# Reshaping a nanobody against a Paenibacillus glutaredoxin domain

Our target was a glutaredoxin domain-containing protein from Paenibacillus.

Target sequence: MLNEVLIYTKSNCIFCQKIKEWMGENKINFTDIDITNINDLKLLREIKGVPYTIIKRSGKETVICGFNPNKLRETLL

Starting nanobody, numbered sequentially along the chain: QVQLQESGGGLVAAGGSLRLSCAASGNISSILSMGWYRQAPGKERELVASIDFDDITYYADSVKGRFTISRDNAKNTVYLAMASLKPEDTAVYYCAASESGFDDFAIKDESLWDYWGQGTQVTVSS

The two are predicted to dock like this:
Amino acid sequence: MLNEVLIYTKSNCIFCQKIKEWMGENKINFTDIDITNINDLKLLREIKGVPYTIIKRSGKETVICGFNPNKLRETLL
Amino acid sequence: QVQLQESGGGLVAAGGSLRLSCAASGNISSILSMGWYRQAPGKERELVASIDFDDITYYADSVKGRFTISRDNAKNTVYLAMASLKPEDTAVYYCAASESGFDDFAIKDESLWDYWGQGTQVTVSS
Repeated sequence: MLNEVLIYTKSNCIFCQKIKEWMGENKINFTDIDITNINDLKLLREIKGVPYTIIKRSGKETVICGFNPNKLRETLL
Repeated sequence: QVQLQESGGGLVAAGGSLRLSCAASGNISSILSMGWYRQAPGKERELVASIDFDDITYYADSVKGRFTISRDNAKNTVYLAMASLKPEDTAVYYCAASESGFDDFAIKDESLWDYWGQGTQVTVSS
């Protein structure tokens, strides 16, 4: 089963670029959602910083705040 | 495991300068950000300055123009050069490090920093 990976990002964000490069290098499909287009105030308060990654797999959800290669590897690989 | 060791604190007269150092050791290859927090007596700990691996910096408004954060990757050390010190800068200064890289609005959240030093006292006298 494929993981569902959502990454909340913004423009001019170096670590947002680095996490997307990391995903491509590891052949992980993801959806990039720009936080400037979000109108959900509850979600915006939950996003403590970008990149903000939500990984959904088989009824399980993992949230990774920031670009953390060690945690991404543990979760996705 | 990462260990952080601060040095360079002490007593200094108002208007003076100090340079704090934070040496990182252990499994430091995963560290993407380092910073300095301070805690004055009776106050909450606050972020003073931070620097990431691309040398992008943040400074609290209260220290802008007076403090400079820098790093020496060869020595795995981050510095805080403090100039024009004021009595209100008196605090314990803590080095912090994170395995995560963030945009600038997240770095103020203490829970996102993975490793902390023991602190070094800075006392600025009138």

All structures and binding outcomes here were computed, and none was measured.

## E99D and S100Q

We begin in the binder's CDR3, where Glu99 grazed target residues Phe67 to Asn70 and Ser100 hydrogen-bonded to target Asn68. With E99D and S100Q, computed binding went down, and the starting design remained the parent. The mutant had no reliable pose, so we cannot say which replacement was responsible.

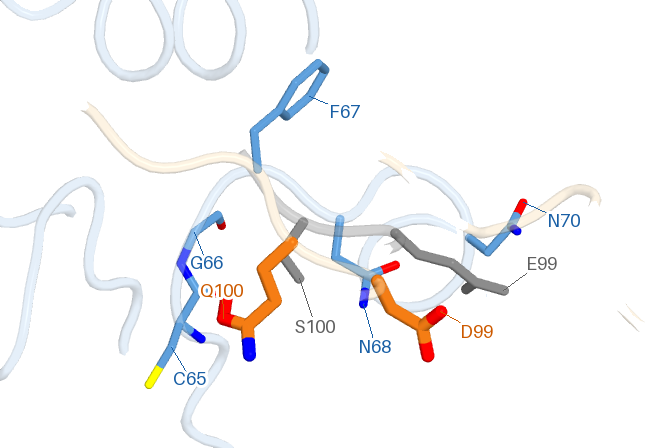
S100Q and E99D beside target Cys65 to Asn68 and Asn70, with old side chains gray, new ones orange and target residues blue. Dashes in these pictures mark polar contacts in a single prediction; the text follows the consensus of the predictions, so the two can differ.

## D54F and F105Q

Asp54, in the binder's CDR2, only brushed target Ile14 and Lys18, while Phe105 in CDR3 lay against target Lys48 and Gly49. Together, D54F and F105Q were predicted to strengthen binding, and this mutant became the parent.

Phe54 settled against the target's Ile14, Phe15 and Lys18, and Gln105 kept the old ring's neighbors. Covering that largely nonpolar helical patch is a plausible explanation, though neither replacement was tested alone.

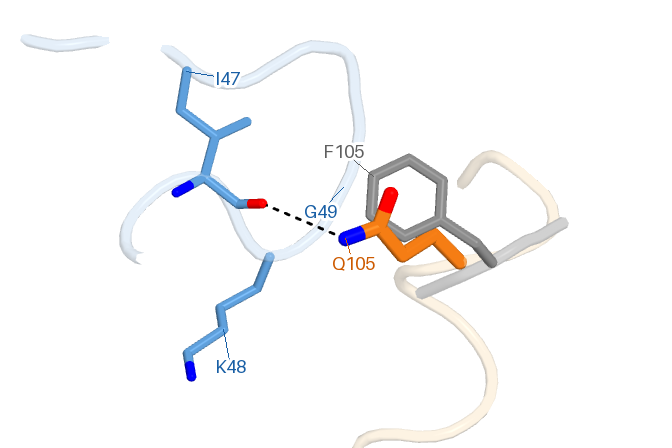
F105Q beside target Ile47, Lys48 and Gly49.

## A106G

Next, A106G removed a binder methyl group, at a residue that rested on target Gly49. The calculation favored this, and Gly106 was carried forward.

Glycine itself made little contact, but the binder's Ser111 and Leu112 now reached target Lys48, and its Phe102 regained a contact with target Cys65 lost in the previous step. Glycine's flexibility may have let the loop seat better.

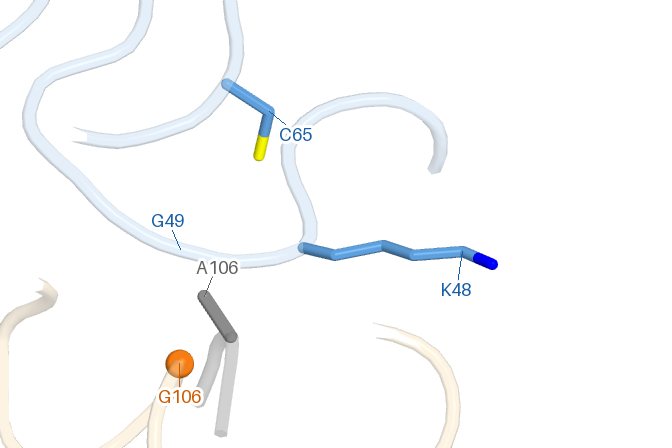
A106G with target Lys48, Gly49 and Cys65.

## S30R, L32V, G101R and S111N

In the binder's CDR1, Ser30 skimmed target Asn70 and Leu32 touched target Phe67. In CDR3, Gly101 made a backbone hydrogen bond with that same Phe67, and Ser111 bonded to target Lys48.

This set of replacements was computed to be strongly unfavorable, and the parent stayed. No convincing complex emerged. Arginine may be a poor neighbor for Phe67, but that is only one candidate cause.

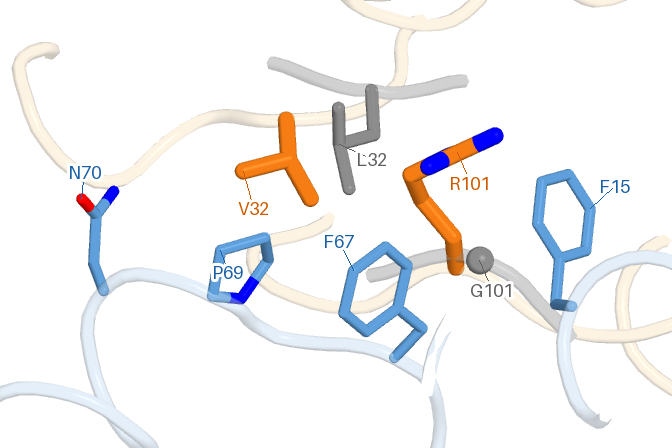
G101R and L32V near target Phe15, Phe67, Pro69 and Asn70.

## S30G, G101L, F102W and E110S

Here the binder's Ser30, at the fringe, and Gly101, bonded to target Phe67, changed along with Phe102, which covered target Cys65 and Gly66, and Glu110, which had no lasting contact. Computed binding went up, and all four replacements entered the parent.

Leu101 kept the backbone bond and nestled against target Phe15 and Phe67, while Trp102 added a hydrogen bond to the backbone of target Cys65. Elsewhere, binder Asp109 reached target Lys48 and binder Leu32 left Phe67. Gly30 and Ser110 stayed peripheral, so the likeliest contributors were leucine's nonpolar bulk and tryptophan's ring NH.

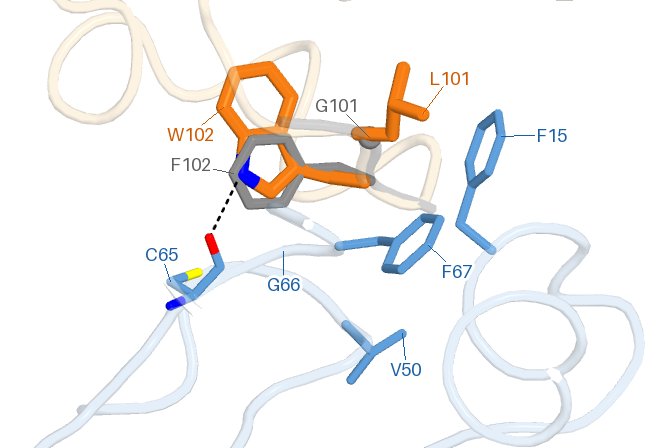
G101L and F102W among target Phe15, Val50, Cys65, Gly66 and Phe67.

## D103V

Now consider the binder's Asp103. It lay against target Lys10 and Val50, forming a salt bridge with the lysine and hydrogen bonds with the valine's backbone. D103V was expected to hurt binding badly and was dropped.

The mutant could not be placed with confidence. Valine has no charge or side-chain oxygen, so it presumably could not sustain that polar network.

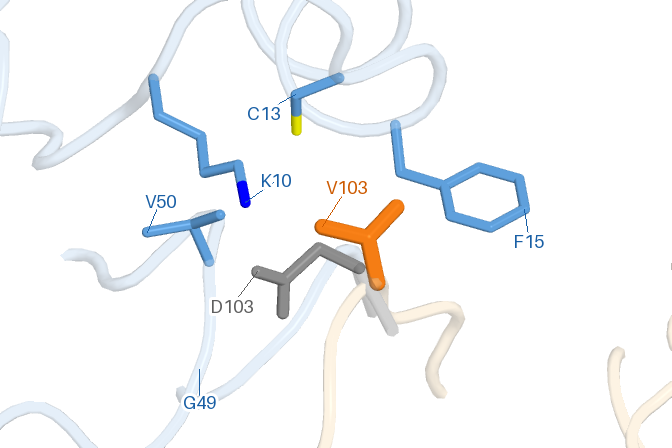
D103V with target Lys10, Cys13, Phe15, Gly49 and Val50.

## L101E

L101E put a charge where the binder's leucine met target Phe15 and Phe67. It was predicted to weaken binding, so leucine stayed.

Glu101 retained the backbone bond and the Phe15 contact but no longer packed against Phe67, and binder Phe54 lost touch with Phe15. A carboxylate probably suits this aromatic surface less well.

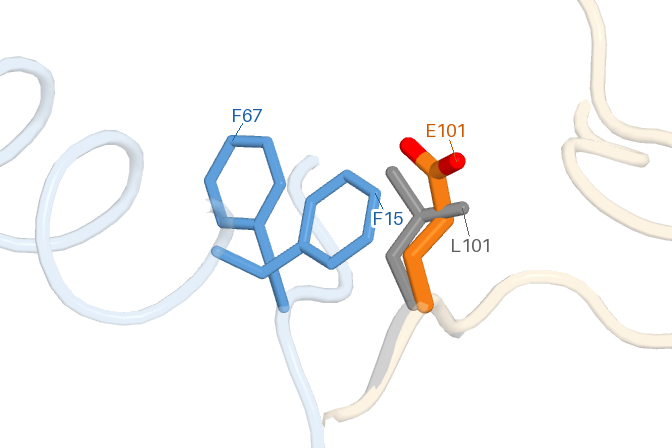
L101E beside target Phe15 and Phe67.

## D103Q and D109Y

This mutant replaced the binder's Asp103, the partner of target Lys10 and Val50, and Asp109, which leaned on target Lys48. The calculation strongly disfavored it, leaving the parent in place.

Its binding mode was uncertain. Glutamine can hydrogen-bond but cannot form the salt bridge, which may explain the loss, although Tyr109 could share the blame.

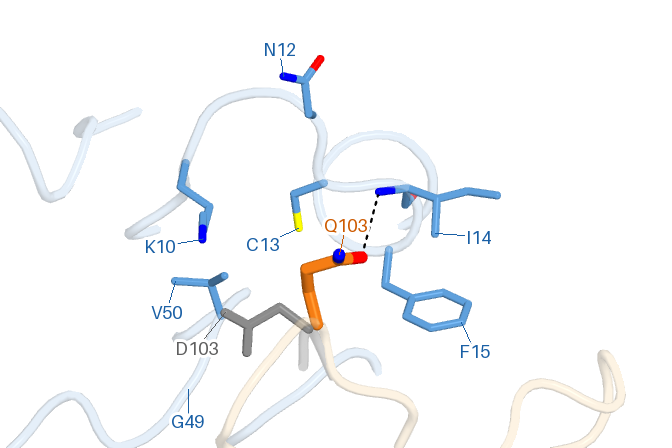
D103Q with target Lys10, Asn12 to Phe15, Gly49 and Val50.

## D52L and S100W

The binder's Asp52 lightly touched target Phe15, and its Ser100 by now hydrogen-bonded to both target Asn68 and the Cys65 backbone. With D52L and S100W, computed binding fell sharply, and neither was kept.

Leu52 packed against Phe15 and Trp100 against Cys65, but the serine's bonds vanished. Binder Leu32 shifted from target Pro69 to Asn68, which also gained a bond from the backbone of binder Glu99. The new contacts apparently could not make up for the serine.

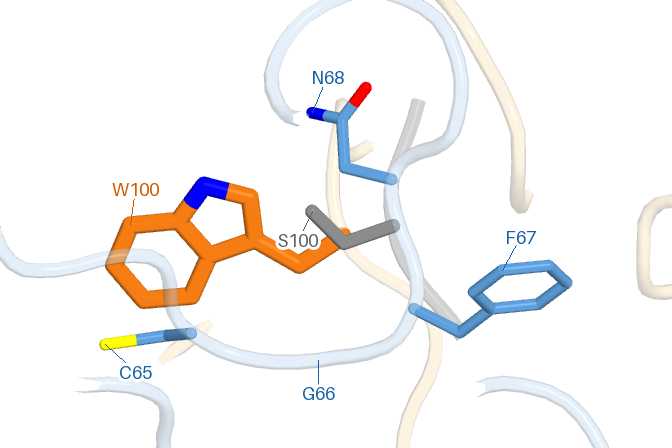
S100W beside target Cys65, Gly66, Phe67 and Asn68.

## D52M

What about changing the binder's Asp52 alone, at the edge of target Phe15? D52M left predicted binding essentially unchanged, and the parent kept its aspartate.

Methionine did make fuller contact with Phe15, to no evident benefit. That tolerance hints that Trp100 was the larger problem in the previous mutant.

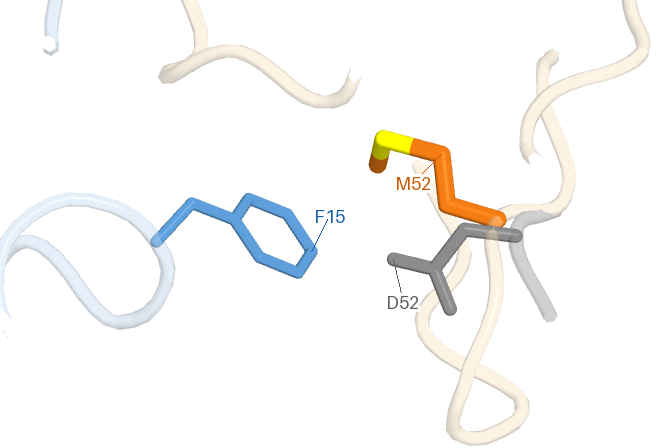
D52M next to target Phe15.

## F54E, S100L, L101F and S111D

Each of these binder positions had partners on the target: Phe54 met Phe15 and Lys18, Ser100 bonded to Cys65 and Asn68, Leu101 met Phe15 and Phe67, and Ser111 bonded to Lys48. Replacing them together was computed to be highly unfavorable, and the parent stood.

No dependable pose remained. Losing both an aromatic contact and the hydroxyl of Ser100 may have been too much.

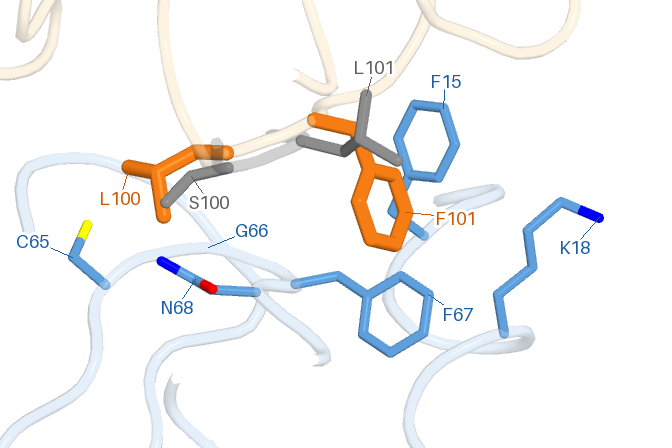
L101F and S100L, with the mutant laid onto the parent's pose, near target Phe15, Lys18 and Cys65 to Asn68.

## F54D, D55G, L101Y and Q105F

The binder's Phe54 and Leu101 shared target Phe15, and its Asp55 had no steady partner. Gln105 by this stage touched target Lys48 and hydrogen-bonded to the backbone of target Ile47 and Lys48. These replacements were predicted to weaken binding greatly and were set aside.

With the pose unresolved, we can only note that phenylalanine cannot make glutamine's side-chain bonds, and that both partners of Phe15 had changed.

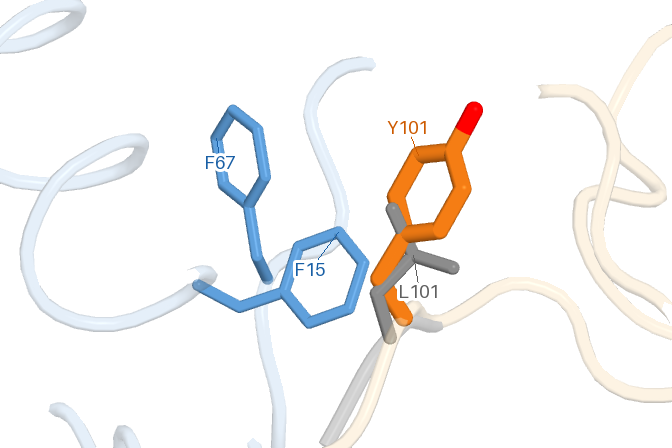
L101Y beside target Phe15 and Phe67.

## L32N, E99L, L101G and Q105F

In the parent, binder Leu32 rested on target Pro69, with Glu99 skirting the same region. Leu101 met the target's Phe15 and Phe67, and Gln105 held the backbone of its Ile47 and Lys48. Computed binding dropped steeply for this mutant, which was discarded.

It found no well-defined position. Giving up both leucines' nonpolar contacts along with the glutamine's bonds is a possible reason.

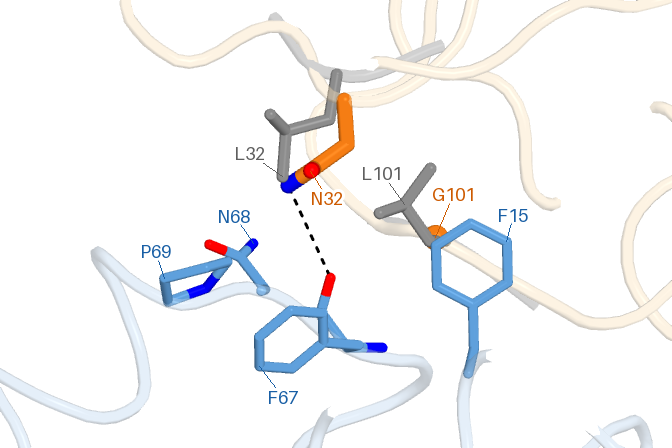
L101G and L32N near target Phe15, Phe67, Asn68 and Pro69.

## S100Y

We return to the binder's Ser100, hydrogen-bonded to target Cys65 and Asn68, with the single replacement S100Y. It was strongly disfavored by the calculation, and serine stayed.

Tyrosine spread across target Ile64, Cys65, Gly66 and Asn68 but made neither bond. Despite some new contacts elsewhere, binder Leu32 lost target Pro69 and binder Ser111 lost target Lys48. As with the other larger residues tried here, the result suggests a site suited to a small hydrogen-bonding side chain.

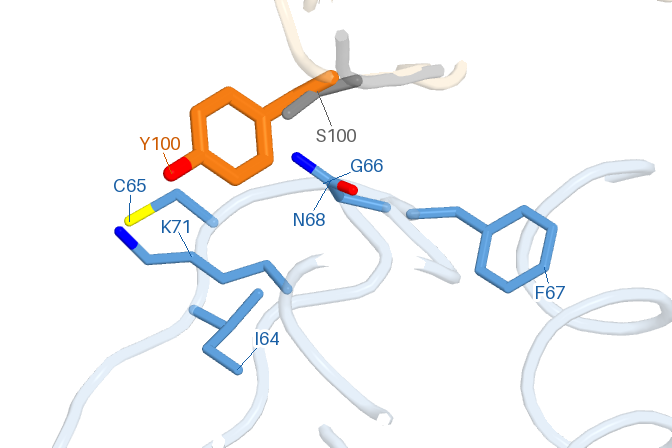
S100Y with target Ile64 to Asn68 and Lys71.

## F54D, L101E, W102F and Q105F

This mutant altered the binder's Phe54 and Leu101, both against target Phe15, together with Trp102 and Gln105, both bonded to target backbone. It was expected to hurt binding severely and was not adopted.

Asp54 and Glu101 each formed a salt bridge with target Lys18. However, Phe102 and Phe105 lacked their predecessors' hydrogen bonds, and binder Asp109 and Ser111 let go of target Lys48. The new charge pairs, probably exposed to water, did not appear to compensate.

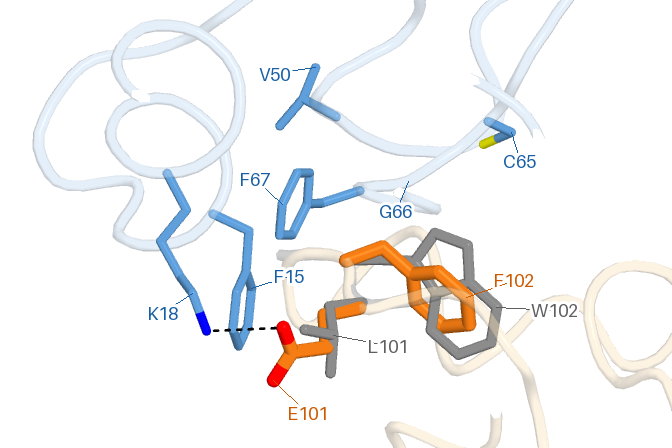
L101E and W102F among target Phe15, Lys18, Val50 and Cys65 to Phe67.

## L101Y, D103G, Q105F and G106A

These replacements all fell in the binder's CDR3. Leu101 had met target Phe15 and Phe67, Asp103 had held target Lys10 and Val50, Gln105 had bonded to target Ile47 and Lys48, and Gly106 had grazed target Lys48 and Gly49. Computed binding went far down, and the parent was retained.

No trustworthy complex was found. Removing Asp103 and restoring Ala106 were both suspects, given the earlier single replacements.

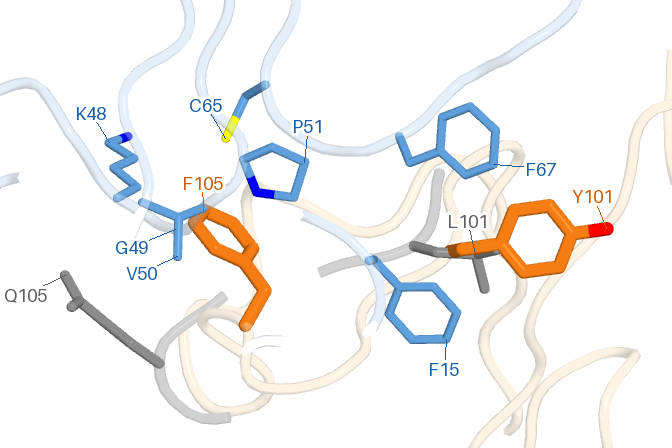
Q105F and L101Y, with the mutant laid onto the parent's pose, near target Phe15, Lys48 to Pro51, Cys65 and Phe67.

## D103E

D103E lengthened the binder side chain that paired with target Lys10 and Val50 by one methylene, keeping its charge. The replacement was predicted to weaken binding drastically, so aspartate remained.

The pose became unreliable. Since valine, glutamine and glycine had also fared poorly here, this site seems to require aspartate's exact reach as well as its carboxylate.

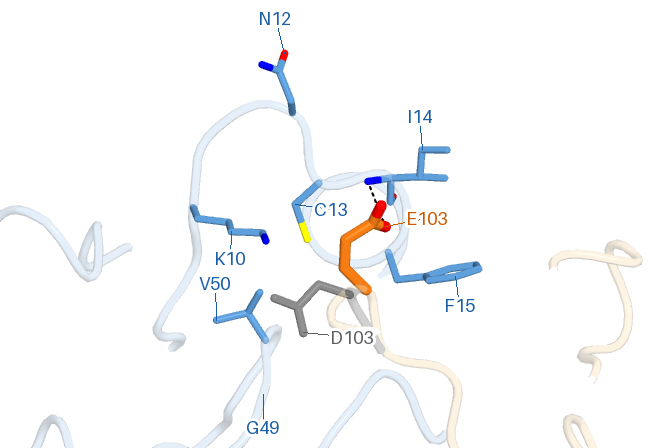
D103E with target Lys10, Asn12 to Phe15, Gly49 and Val50.

## What this target wants from a binder

The best design carried S30G, D54F, G101L, F102W, F105Q, A106G and E110S. Its modelled interface was confident, and its predicted binding was far better than at the start.

Final sequence: QVQLQESGGGLVAAGGSLRLSCAASGNISGILSMGWYRQAPGKERELVASIDFFDITYYADSVKGRFTISRDNAKNTVYLAMASLKPEDTAVYYCAASESLWDDQGIKDSSLWDYWGQGTQVTVSS

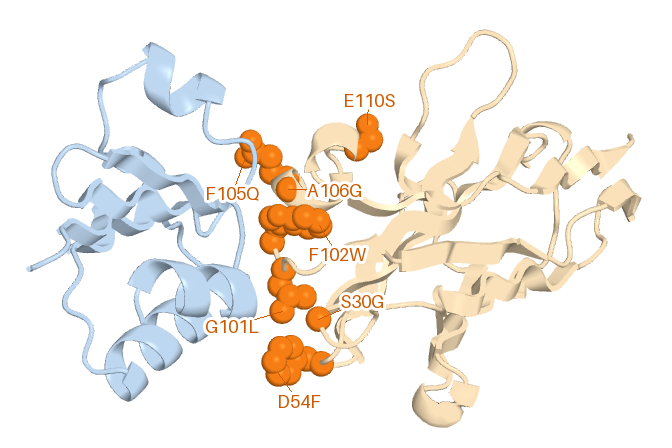
The whole final complex, with the target pale blue, the binder pale orange and side chains that differ from the start as orange spheres.

The predictions favored an interface carried mainly by CDR3. The clearest requirements were binder Asp103, facing target Lys10 and Val50, and a small Ser100, bonded to target Cys65 and Asn68. The target's Phe15 and Phe67 preferred leucine to glutamate at binder position 101, and glycine did better than alanine at 106.

Binder Phe54 offered nonpolar cover for target Phe15 and Lys18, while Trp102 and Gln105 supplied hydrogen bonds to target backbone, although none of these was tested alone. Binder Leu32, Ile56, Asp109, Ser111 and Leu112 completed the contact surface.

The calculations argued against replacing Asp103, even with glutamate, against bulk at 100, and against trading the nonpolar contacts around target Phe15 for charges. Extra contact alone, as with binder Met52 or Tyr100, brought no predicted gain.